Editing a minibinder against a Brachyspira TIM barrel protein

A tyrosine at the start of a helix marks the site studied here, with isoleucines beside it and charged side chains around them. It belongs to the target, a xylose isomerase-like TIM barrel domain-containing protein from Brachyspira. The binder has 90 residues and faces the site with its second and third helices and the loop between them.

Target sequence: MDLCISSLAWNLENKNKNKIYSFLNDKNIKYIEIVPNKISKFGLFENYKNYIKLRKEWESFDIKAVSMQSLHFGLDNCYLFNSNEERNNLLKYTIKAIEVANILDIKHLAFGSPKLRIIKDNMPYNDAVNIAKDFFFKISKEASRYNIIIGIEPNSKQYGTNFLTNTIDTYNFVKEINLNNIGINLDLSTIILENENLNNSIDIVNSLNKPFHSHISLPFLKNNYEDYSDILEKYINKLKYSKTNYCSIETVINTNDYDYNIKTIESIICLIKNIIEKRSINE

Starting binder: MAEIELKMLKLAKAILESAPTGDPEALLKKVEKAEKRMDKIEEKHKKESGFGAPDPDYFPKRFQIAIKALELLYDAEQELEKRLEEEEEE

This is the structural model for those sequences.
């Protein structure tokens, strides 16, 4: 299991990006999870050569992007359950994300987008499931052309959705669709907000017998990781003996002050690394 | 159907092969011209990609070839710019 950090913490399109890359290199952080709107002001709609330049710049700092998240941030008229037209728009944007991931040599996409997957009051749940199965089948087919895995992320009801709102519901959906390149992206913030049993949630995702991506995320992407040290220790120690391939620090820091961002991320990295480097005696 | 993408890949390979020893200023102009042609190919790809395209399996191959061509152009550009910086130091 390798430690990763989400670009959600920074705006990597700005003049401070090389300092951020150097900092990650100095901390021996080799893996990042990218957010399209944090690496380019054009998000998913940047040109090919500029994405290639970004990937080459990361490589020059011994950094590899291993996952992409926030695939649909800022996109409108693309609700999964509203209409055929909006669903087709969501499909187009997700295919665009797959294409961008291919340019960046990224092999995992975290599919969250809670506000885009709200089942309407007049839609029976079984109909919604069938719509979602067809949608993810089409996504799976496109992603497989580039050897890309889609990790469906459980998103708490408190993030504004009513579909796949917890780990067990997401597991049941992924198990039912039974597609080789569709899995789960585990999310600690949802485990906390939905009052899940942490060990059971990790065990059921691990029972899919597939590698999976995990987010080390606090509720509402807060950055007060020290206040959660007990549950972080339990989560990370359980993940170390699971099929988790990358665990990503996922947090928002509400400033562009480079020094503040670096100090905050540094303290979080140190806390998480100390937990990872400890061995559970009970294992 | 990958004909134009393959031509650009061949061109990018030739520029990169020449980058260690050829004229850096002349080769950088070739890189710039090649990148402008790749912009046109990218615009064509926007019309051909995505769900509902006539041949979705064929586009991924053309896409991969275009990306490889741009990677080689980037590598050539980096080599040529490094050579120009070394010449200025002399």
């Amino acid at each position: 299991m390798d430690l990763c950090i989400s670009s959600l913490a920074w705006n990597l399109e700005n003049k401070n990006k090389n300092k951020i890359y150097s900092f990650l290199n100095d901390k021996n952080i080799k893996y990042i999870e990218i957010v399209p709107n944090k690496i380019s002001k054009f998000g998913l709609f940047e040109n090919y050569k500029n994405y290639i330049k970004l990937r080459k710049e990361w490589e020059s700092f011994d950094i590899k992007a291993v996952s992409m998240q926030s695939l649909h941030f800022g996109l409108d008229n693309c609700y999964l359950f509203n209409s055929n037209e909006e669903r087709n728009n969501l499909l187009k944007y997700t295919i665009k994300a797959i294409e961008v991931a291919n340019i960046l040599d990224i092999k995992h996409l975290a599919f969250g987008s809670p506000k885009l997957r709200i089942i309407k009051d007049n839609m029976p749940y079984n109909d919604a499931v069938n719509i979602a199965k067809d949608f993810f089948f089409k996504i799976s087919k496109e992603a497989s052309r580039y050897n890309i895995i889609i990790g469906i992320e459980p998103n708490s009801k408190q993030y504004g959705t009513n579909f796949l709102t917890n780990t067990i519901d997401t597991y049941n959906f992924v198990k039912e669709i039974n597609l080789n390149n569709i899995g789960i992206n585990l999310d600690l913030s949802t485990i906390i907000l939905e009052n899940e049993n942490l060990n059971n949630s990790i065990d059921i995702v691990n029972s899919l017998n597939k590698p999976f991506h995990s987010h080390i995320s606090l509720p509402f992407l807060k950055n007060n990781y020290e206040d959660y040290s007990d549950i972080l220790e339990k989560y990370i120690n359980k993940l170390k003996y699971s099929k988790t391939n990358y665990c990503s620090i996922e947090t928002v820091i509400n400033t562009n002050d480079y020094d503040y961002n670096i100090k905050t991320i540094e303290s979080i990295i140190c806390l998480i690394k100390n937990i990872i480097e400890k061995r559970s005696i009970n294992e | 159907m990958a004909e134009i993408e393959l031509k650009m890949l061949k061109l990018a390979k030739a520029i990169l092969e020449s980058a260690p020893t050829g004229d850096p200023e002349a080769l950088l102009k070739k890189v710039e011209k090649a990148e402008k042609r790749m912009d046109k190919i990218e615009e064509k790809h926007k019309k051909e990609s995505g769900f509902g395209a006539p041949d979705p399996d064929y586009f991924p191959k053309r896409f991969q070839i275009a990306i490889k061509a741009l990677e080689l152009l980037y590598d050539a550009e980096q080599e040529l710019e490094k050579r120009l910086e070394e010449e200025e130091e002399e």

All structures and binding changes described here are computed predictions, not laboratory measurements. Edits always refer to the binder, and each mutant is compared with the reference, the best design so far.

1. The binder receives P56W/D57W/Y74D in helix 3. Originally P56 grazes target R145, D57 forms a salt bridge with it, and Y74 rests against target K53 and K56. The predicted outcome for binding is a large decline, and the edits are dropped. No reliable pose emerges, though losing both a charge pair and aromatic packing is a plausible cause.

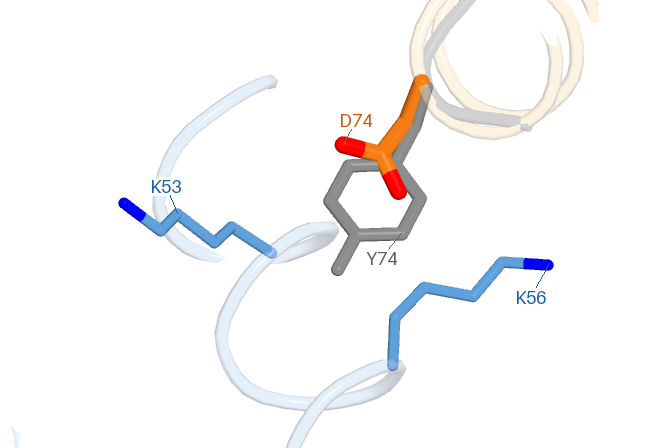
Y74D overlaid on the reference pose near target K53 and K56, with the old side chain gray, the new one orange and target residues blue. Dashes in these pictures mark polar contacts in a single prediction; a bond that most other predictions lack is treated as absent in the text.

2. F63Y/L70G/E71A alters the middle of helix 3. F63 nestles among target Y48, E99, N102, I103 and Y146; L70 touches target Y48 and I52; and E71 meets target I52 and pairs with R55. Introducing these edits is predicted to lower binding sharply, so the reference stays. The mutant cannot be placed with confidence. Lost packing, a lost salt bridge or a helix loosened by glycine could each contribute.

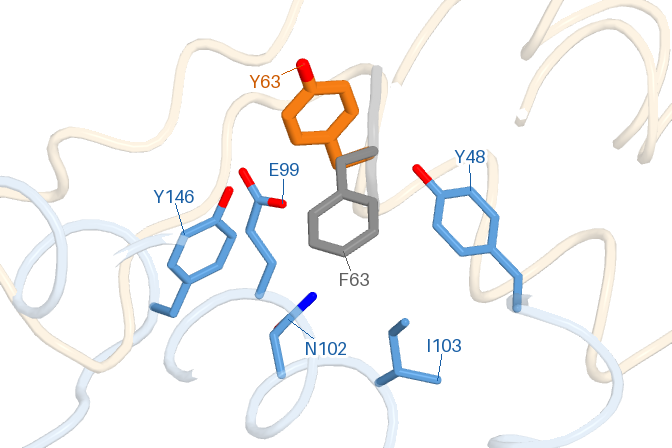
F63Y overlaid on the reference pose among target Y48, E99, N102, I103 and Y146.

3. In E42P/S49R/P60R, the original E42 of helix 2 lies against target N47 and Y48 and hydrogen-bonds to the latter's backbone. Loop residue S49 brushes target E99, and P60 in helix 3 contacts target R145 and Y146. Modelled binding deteriorates greatly versus the reference, which is retained. Without a dependable pose, helix distortion by proline and repulsion between arginines remain conjectures.

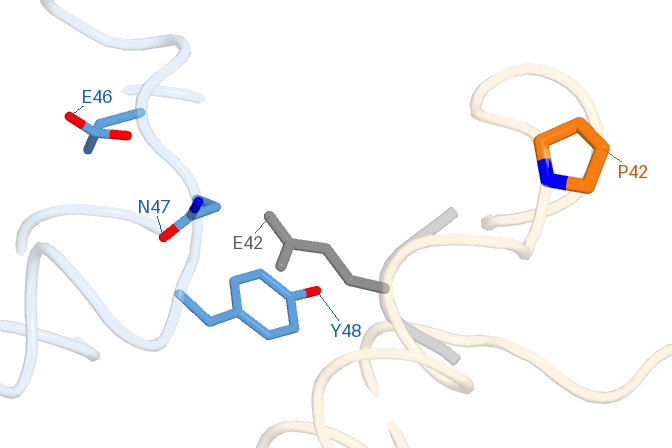
E42P overlaid on the reference pose beside target E46, N47 and Y48.

4. E42N/F51Q/P60A replaces E42 and P60 again, along with loop residue F51, which leans on target L91, I95 and K138. Predicted binding is far down, and the set is discarded. The complex has no trustworthy geometry, and no single edit can be blamed.

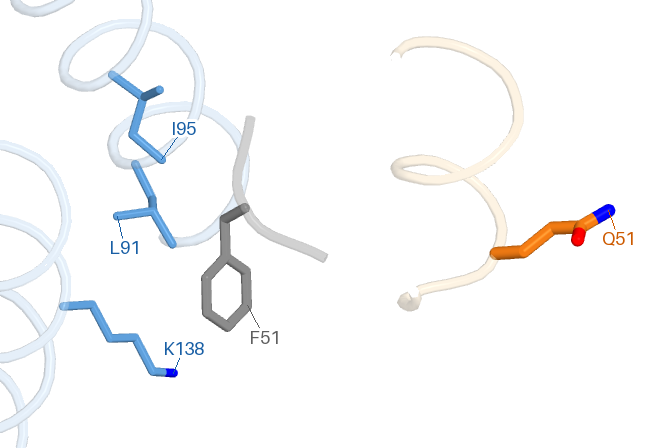
F51Q overlaid on the reference pose near target L91, I95 and K138.

5. E35Y replaces a helix 2 glutamate that only skims target K49. Relative to the reference, it makes an equivalent binder in the prediction and is not kept. The tyrosine now lies against that lysine, apparently to little benefit.

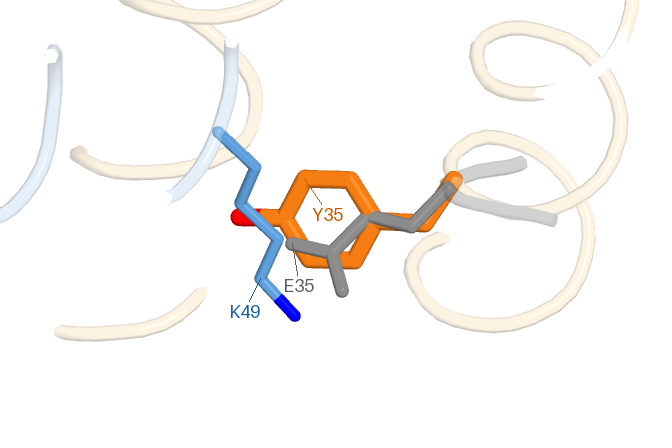
E35Y beside target K49.

6. Helix 3 receives F63Y/I67L/Y74A. F63 sits between target Y48 and Y146, I67 touches target Y48, I52 and I103, and Y74 covers target K53 and K56. The computed outcome is a large decline in binding, so the reference stands. Y63 hydrogen-bonds to target N102 and the E99 backbone, but L67 loses target I52, A74 loses target K53, and binder H45 releases target Y48. Poorer packing probably outweighs the new polar contacts, which include salt bridges from helix 2.

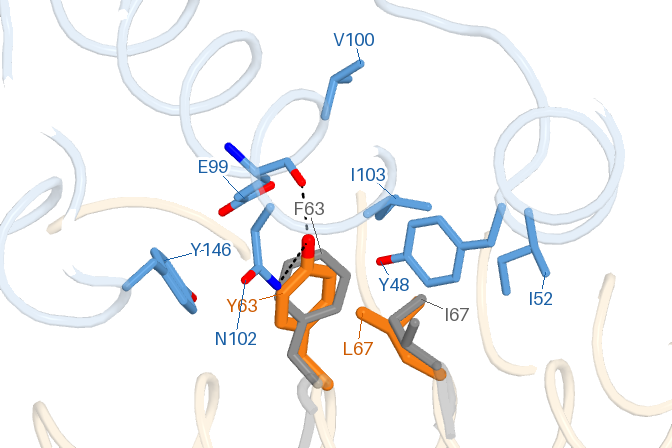
F63Y and I67L among target Y48, I52, E99, N102, I103 and Y146.

7. E71D shortens the helix 3 acid that touches target I52 and pairs with target R55. Introducing it is predicted to raise binding, and this mutant becomes the reference. D71 keeps the salt bridge and contacts target K56 instead of I52, while binder F51 trades target K138 for K92. The shorter side chain may hold its charge near the basic residues and away from the hydrophobic isoleucine.

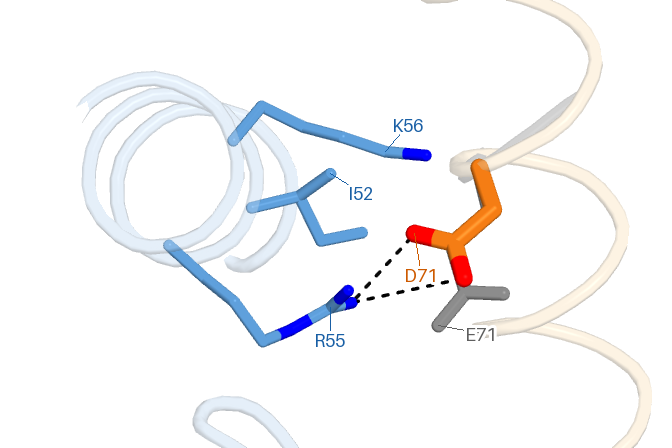
E71D with target I52, R55 and K56.

8. A26K changes a helix 2 residue with no lasting target contact. Predicted binding holds steady versus the reference, and the edit is left behind. The lysine also finds no partner, which likely explains the result.

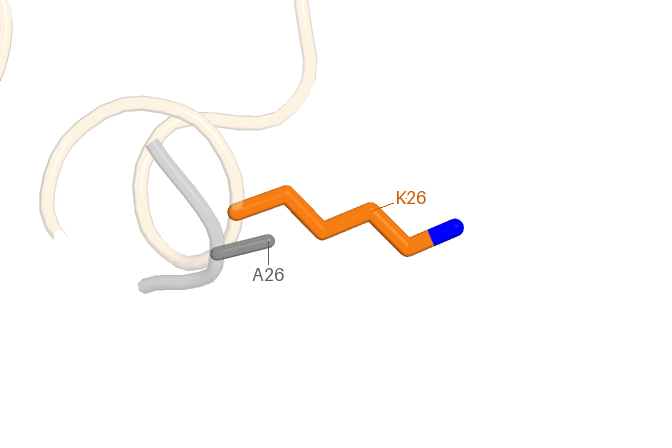
A26K, with no target residue near enough to draw.

9. D75E lengthens the helix 3 acid that forms a salt bridge with target K56. Computed binding is down, so D75 stays. The bridge survives, while binder F51 loses target K92. These contacts do not clearly explain the decline, although a more flexible glutamate may cost more to hold in place.

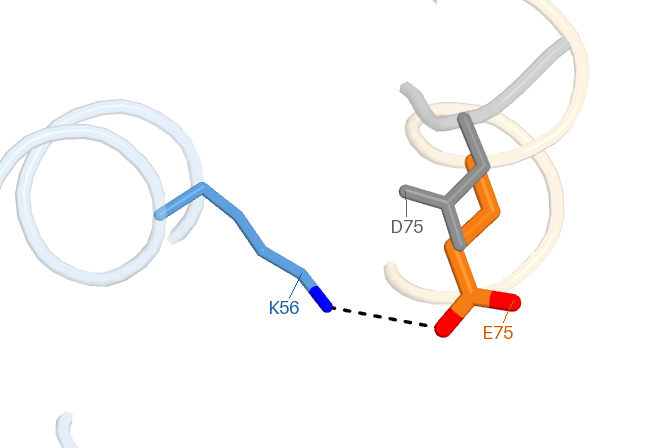
D75E beside target K56.

10. P54K replaces a loop proline that makes no consistent contact with the target. The mutant is predicted to be an equivalent binder and is not adopted. K54 is likewise unengaged, suggesting that the loop can do without proline's rigidity here.

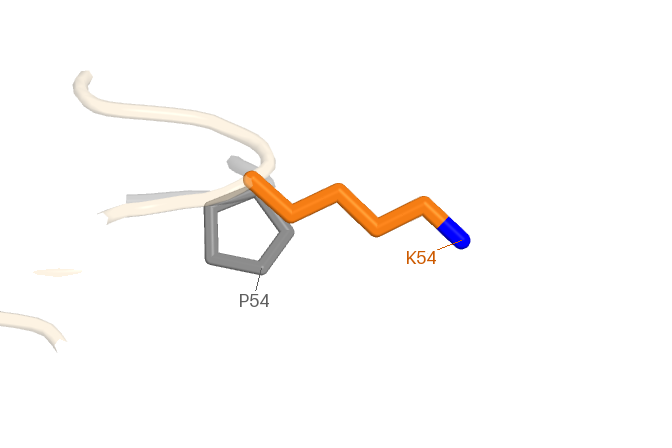
P54K, with no target residue within drawing range.

11. The binder receives Q64N, shortening a helix 3 amide that hydrogen-bonds to target N102. The expected outcome for binding is essentially no change, and Q64 remains. Asparagine makes the same bond, so either length appears to serve.

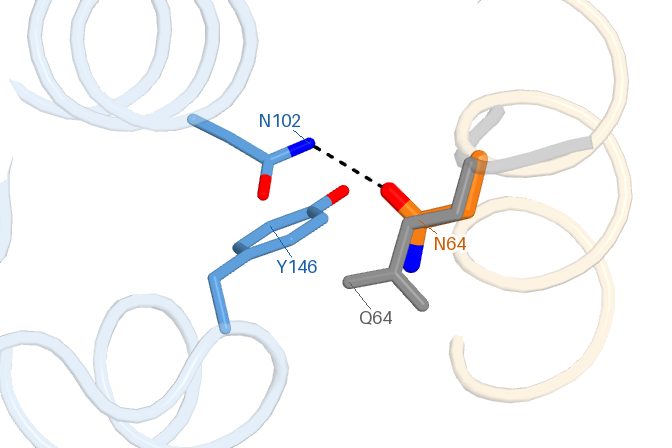
Q64N with target N102 and Y146.

12. E35Y/S49Q/P60A spans both helices and the loop. In the reference, E35 skims target K49, S49 hydrogen-bonds to target E99, and P60 rests on target R145 and Y146. Introducing the set is predicted to raise binding, and all three edits join E71D in the new reference. Y35 lies against target K49, and A60 keeps the proline's partners. Q49 touches target E99 and hydrogen-bonds to target Y48 and K96, while the backbone of binder G50 bonds to E99. Glutamine's reach and alanine's suitability for a helix may both help. E35Y alone is neutral in mutant 5, but neither other edit is isolated.

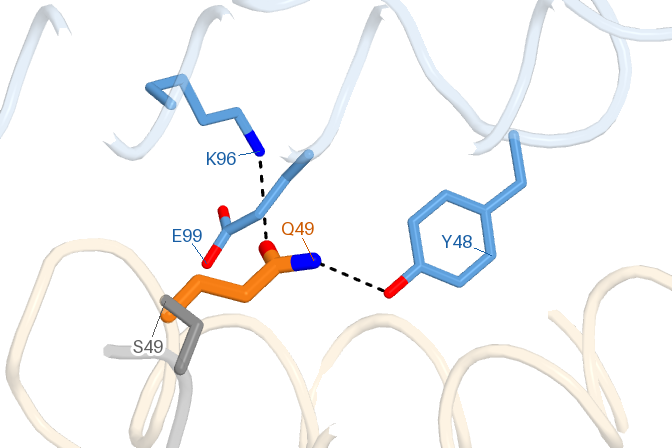
S49Q with target Y48, K96 and E99.

13. P56E/A60W/Y74D alters helix 3, where P56 contacts target R145, A60 contacts target R145 and Y146, and Y74 contacts target K53 and K56. Modelled binding deteriorates severely, and the reference is unchanged. No credible pose is found. Tryptophan may be too bulky at position 60, and the removal of Y74, shared with mutants 1 and 6, is also suspect.

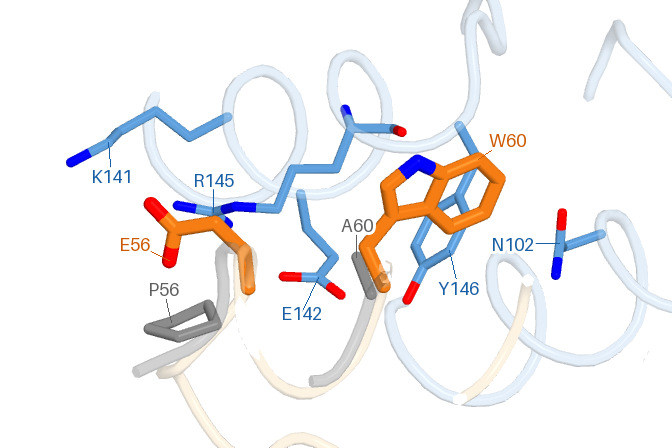
A60W and P56E overlaid on the reference pose near target N102, K141, E142, R145 and Y146.

14. Q64N returns in the current reference, where Q64 lies against target Y146. Predicted binding is flat, and the edit is not retained. N64 exchanges that packing for a hydrogen bond to target N102, seemingly an even trade.

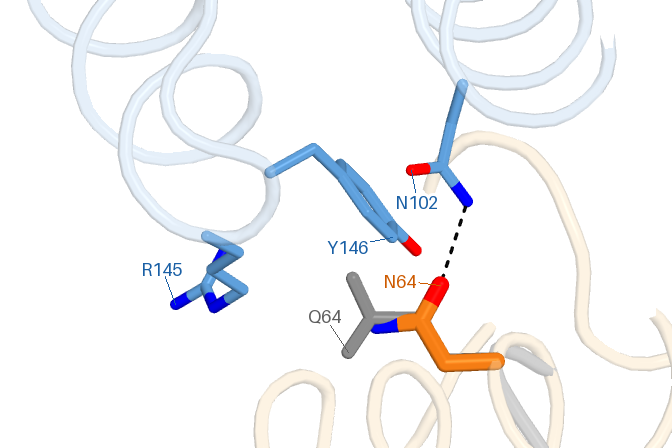
Q64N with target N102, R145 and Y146.

15. M1G/F51Q/E89A changes two residues near the binder's ends, neither in regular contact with the target, and F51, which rests on target L91 and I95. Relative to the reference, the mutant is a comparable binder by prediction and is set aside. None of the new residues engages the target steadily. Binder Q49 shifts its hydrogen bonding from target Y48 and K96 to E99.

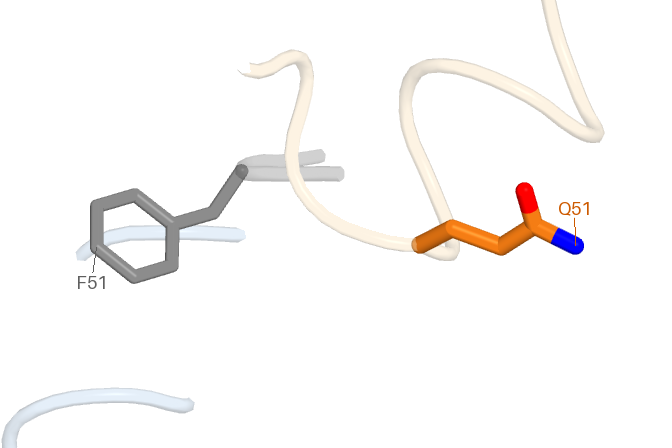
F51Q with the old binder overlaid on the new pose and no target residue near enough to draw.

16. The binder receives F51Q alone, removing the ring that meets target L91 and I95. The predicted outcome for binding is no appreciable change, and F51 stays. Q51 has no stable partner, and binder Q49 again bonds to target E99. The hydrophobic contact thus seems dispensable. Since P60A is also tolerated in mutant 12, suspicion for mutant 4 falls on E42N, although the backgrounds differ.

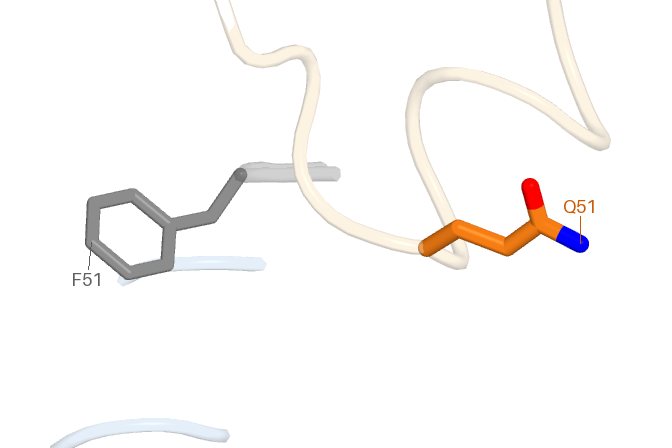
F51Q with the old binder superposed on the new pose, where no target residue is close enough to show.

The best design is mutant 12, which carries E35Y/S49Q/P60A/E71D and is predicted to bind better than the start, with a confidently modelled interface.

Final binder: MAEIELKMLKLAKAILESAPTGDPEALLKKVEKAYKRMDKIEEKHKKEQGFGAPDPDYFAKRFQIAIKALDLLYDAEQELEKRLEEEEEE

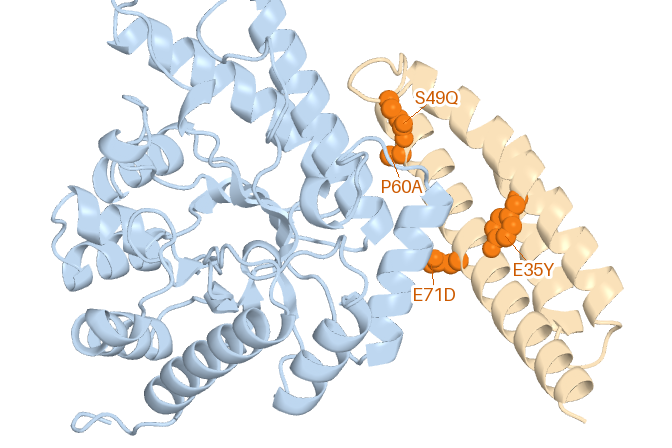
The final complex, with the target pale blue, the binder pale orange and side chains that differ from the start as orange spheres.

The predictions favor a binder that lays a hydrophobic helix face, here F63, I67 and L70, across target Y48, I52 and I103, while binder E42 and H45 hydrogen-bond to target Y48. Around this core, binder D57, D71 and D75 pair with target R145, R55 and K56 respectively, and aspartate is preferred to glutamate at 71 and 75. An aromatic residue at binder position 74 covers target K53 and K56. Binder Y35, Q49 and the small A60 are favored as a set, whereas positions 26, 51, 54 and 64 tolerate the replacements tried. The predictions argue against disturbing the hydrophobic face, replacing binder E42 or Y74, or placing a bulky residue at position 60, although each of these cautions rests on combined edits.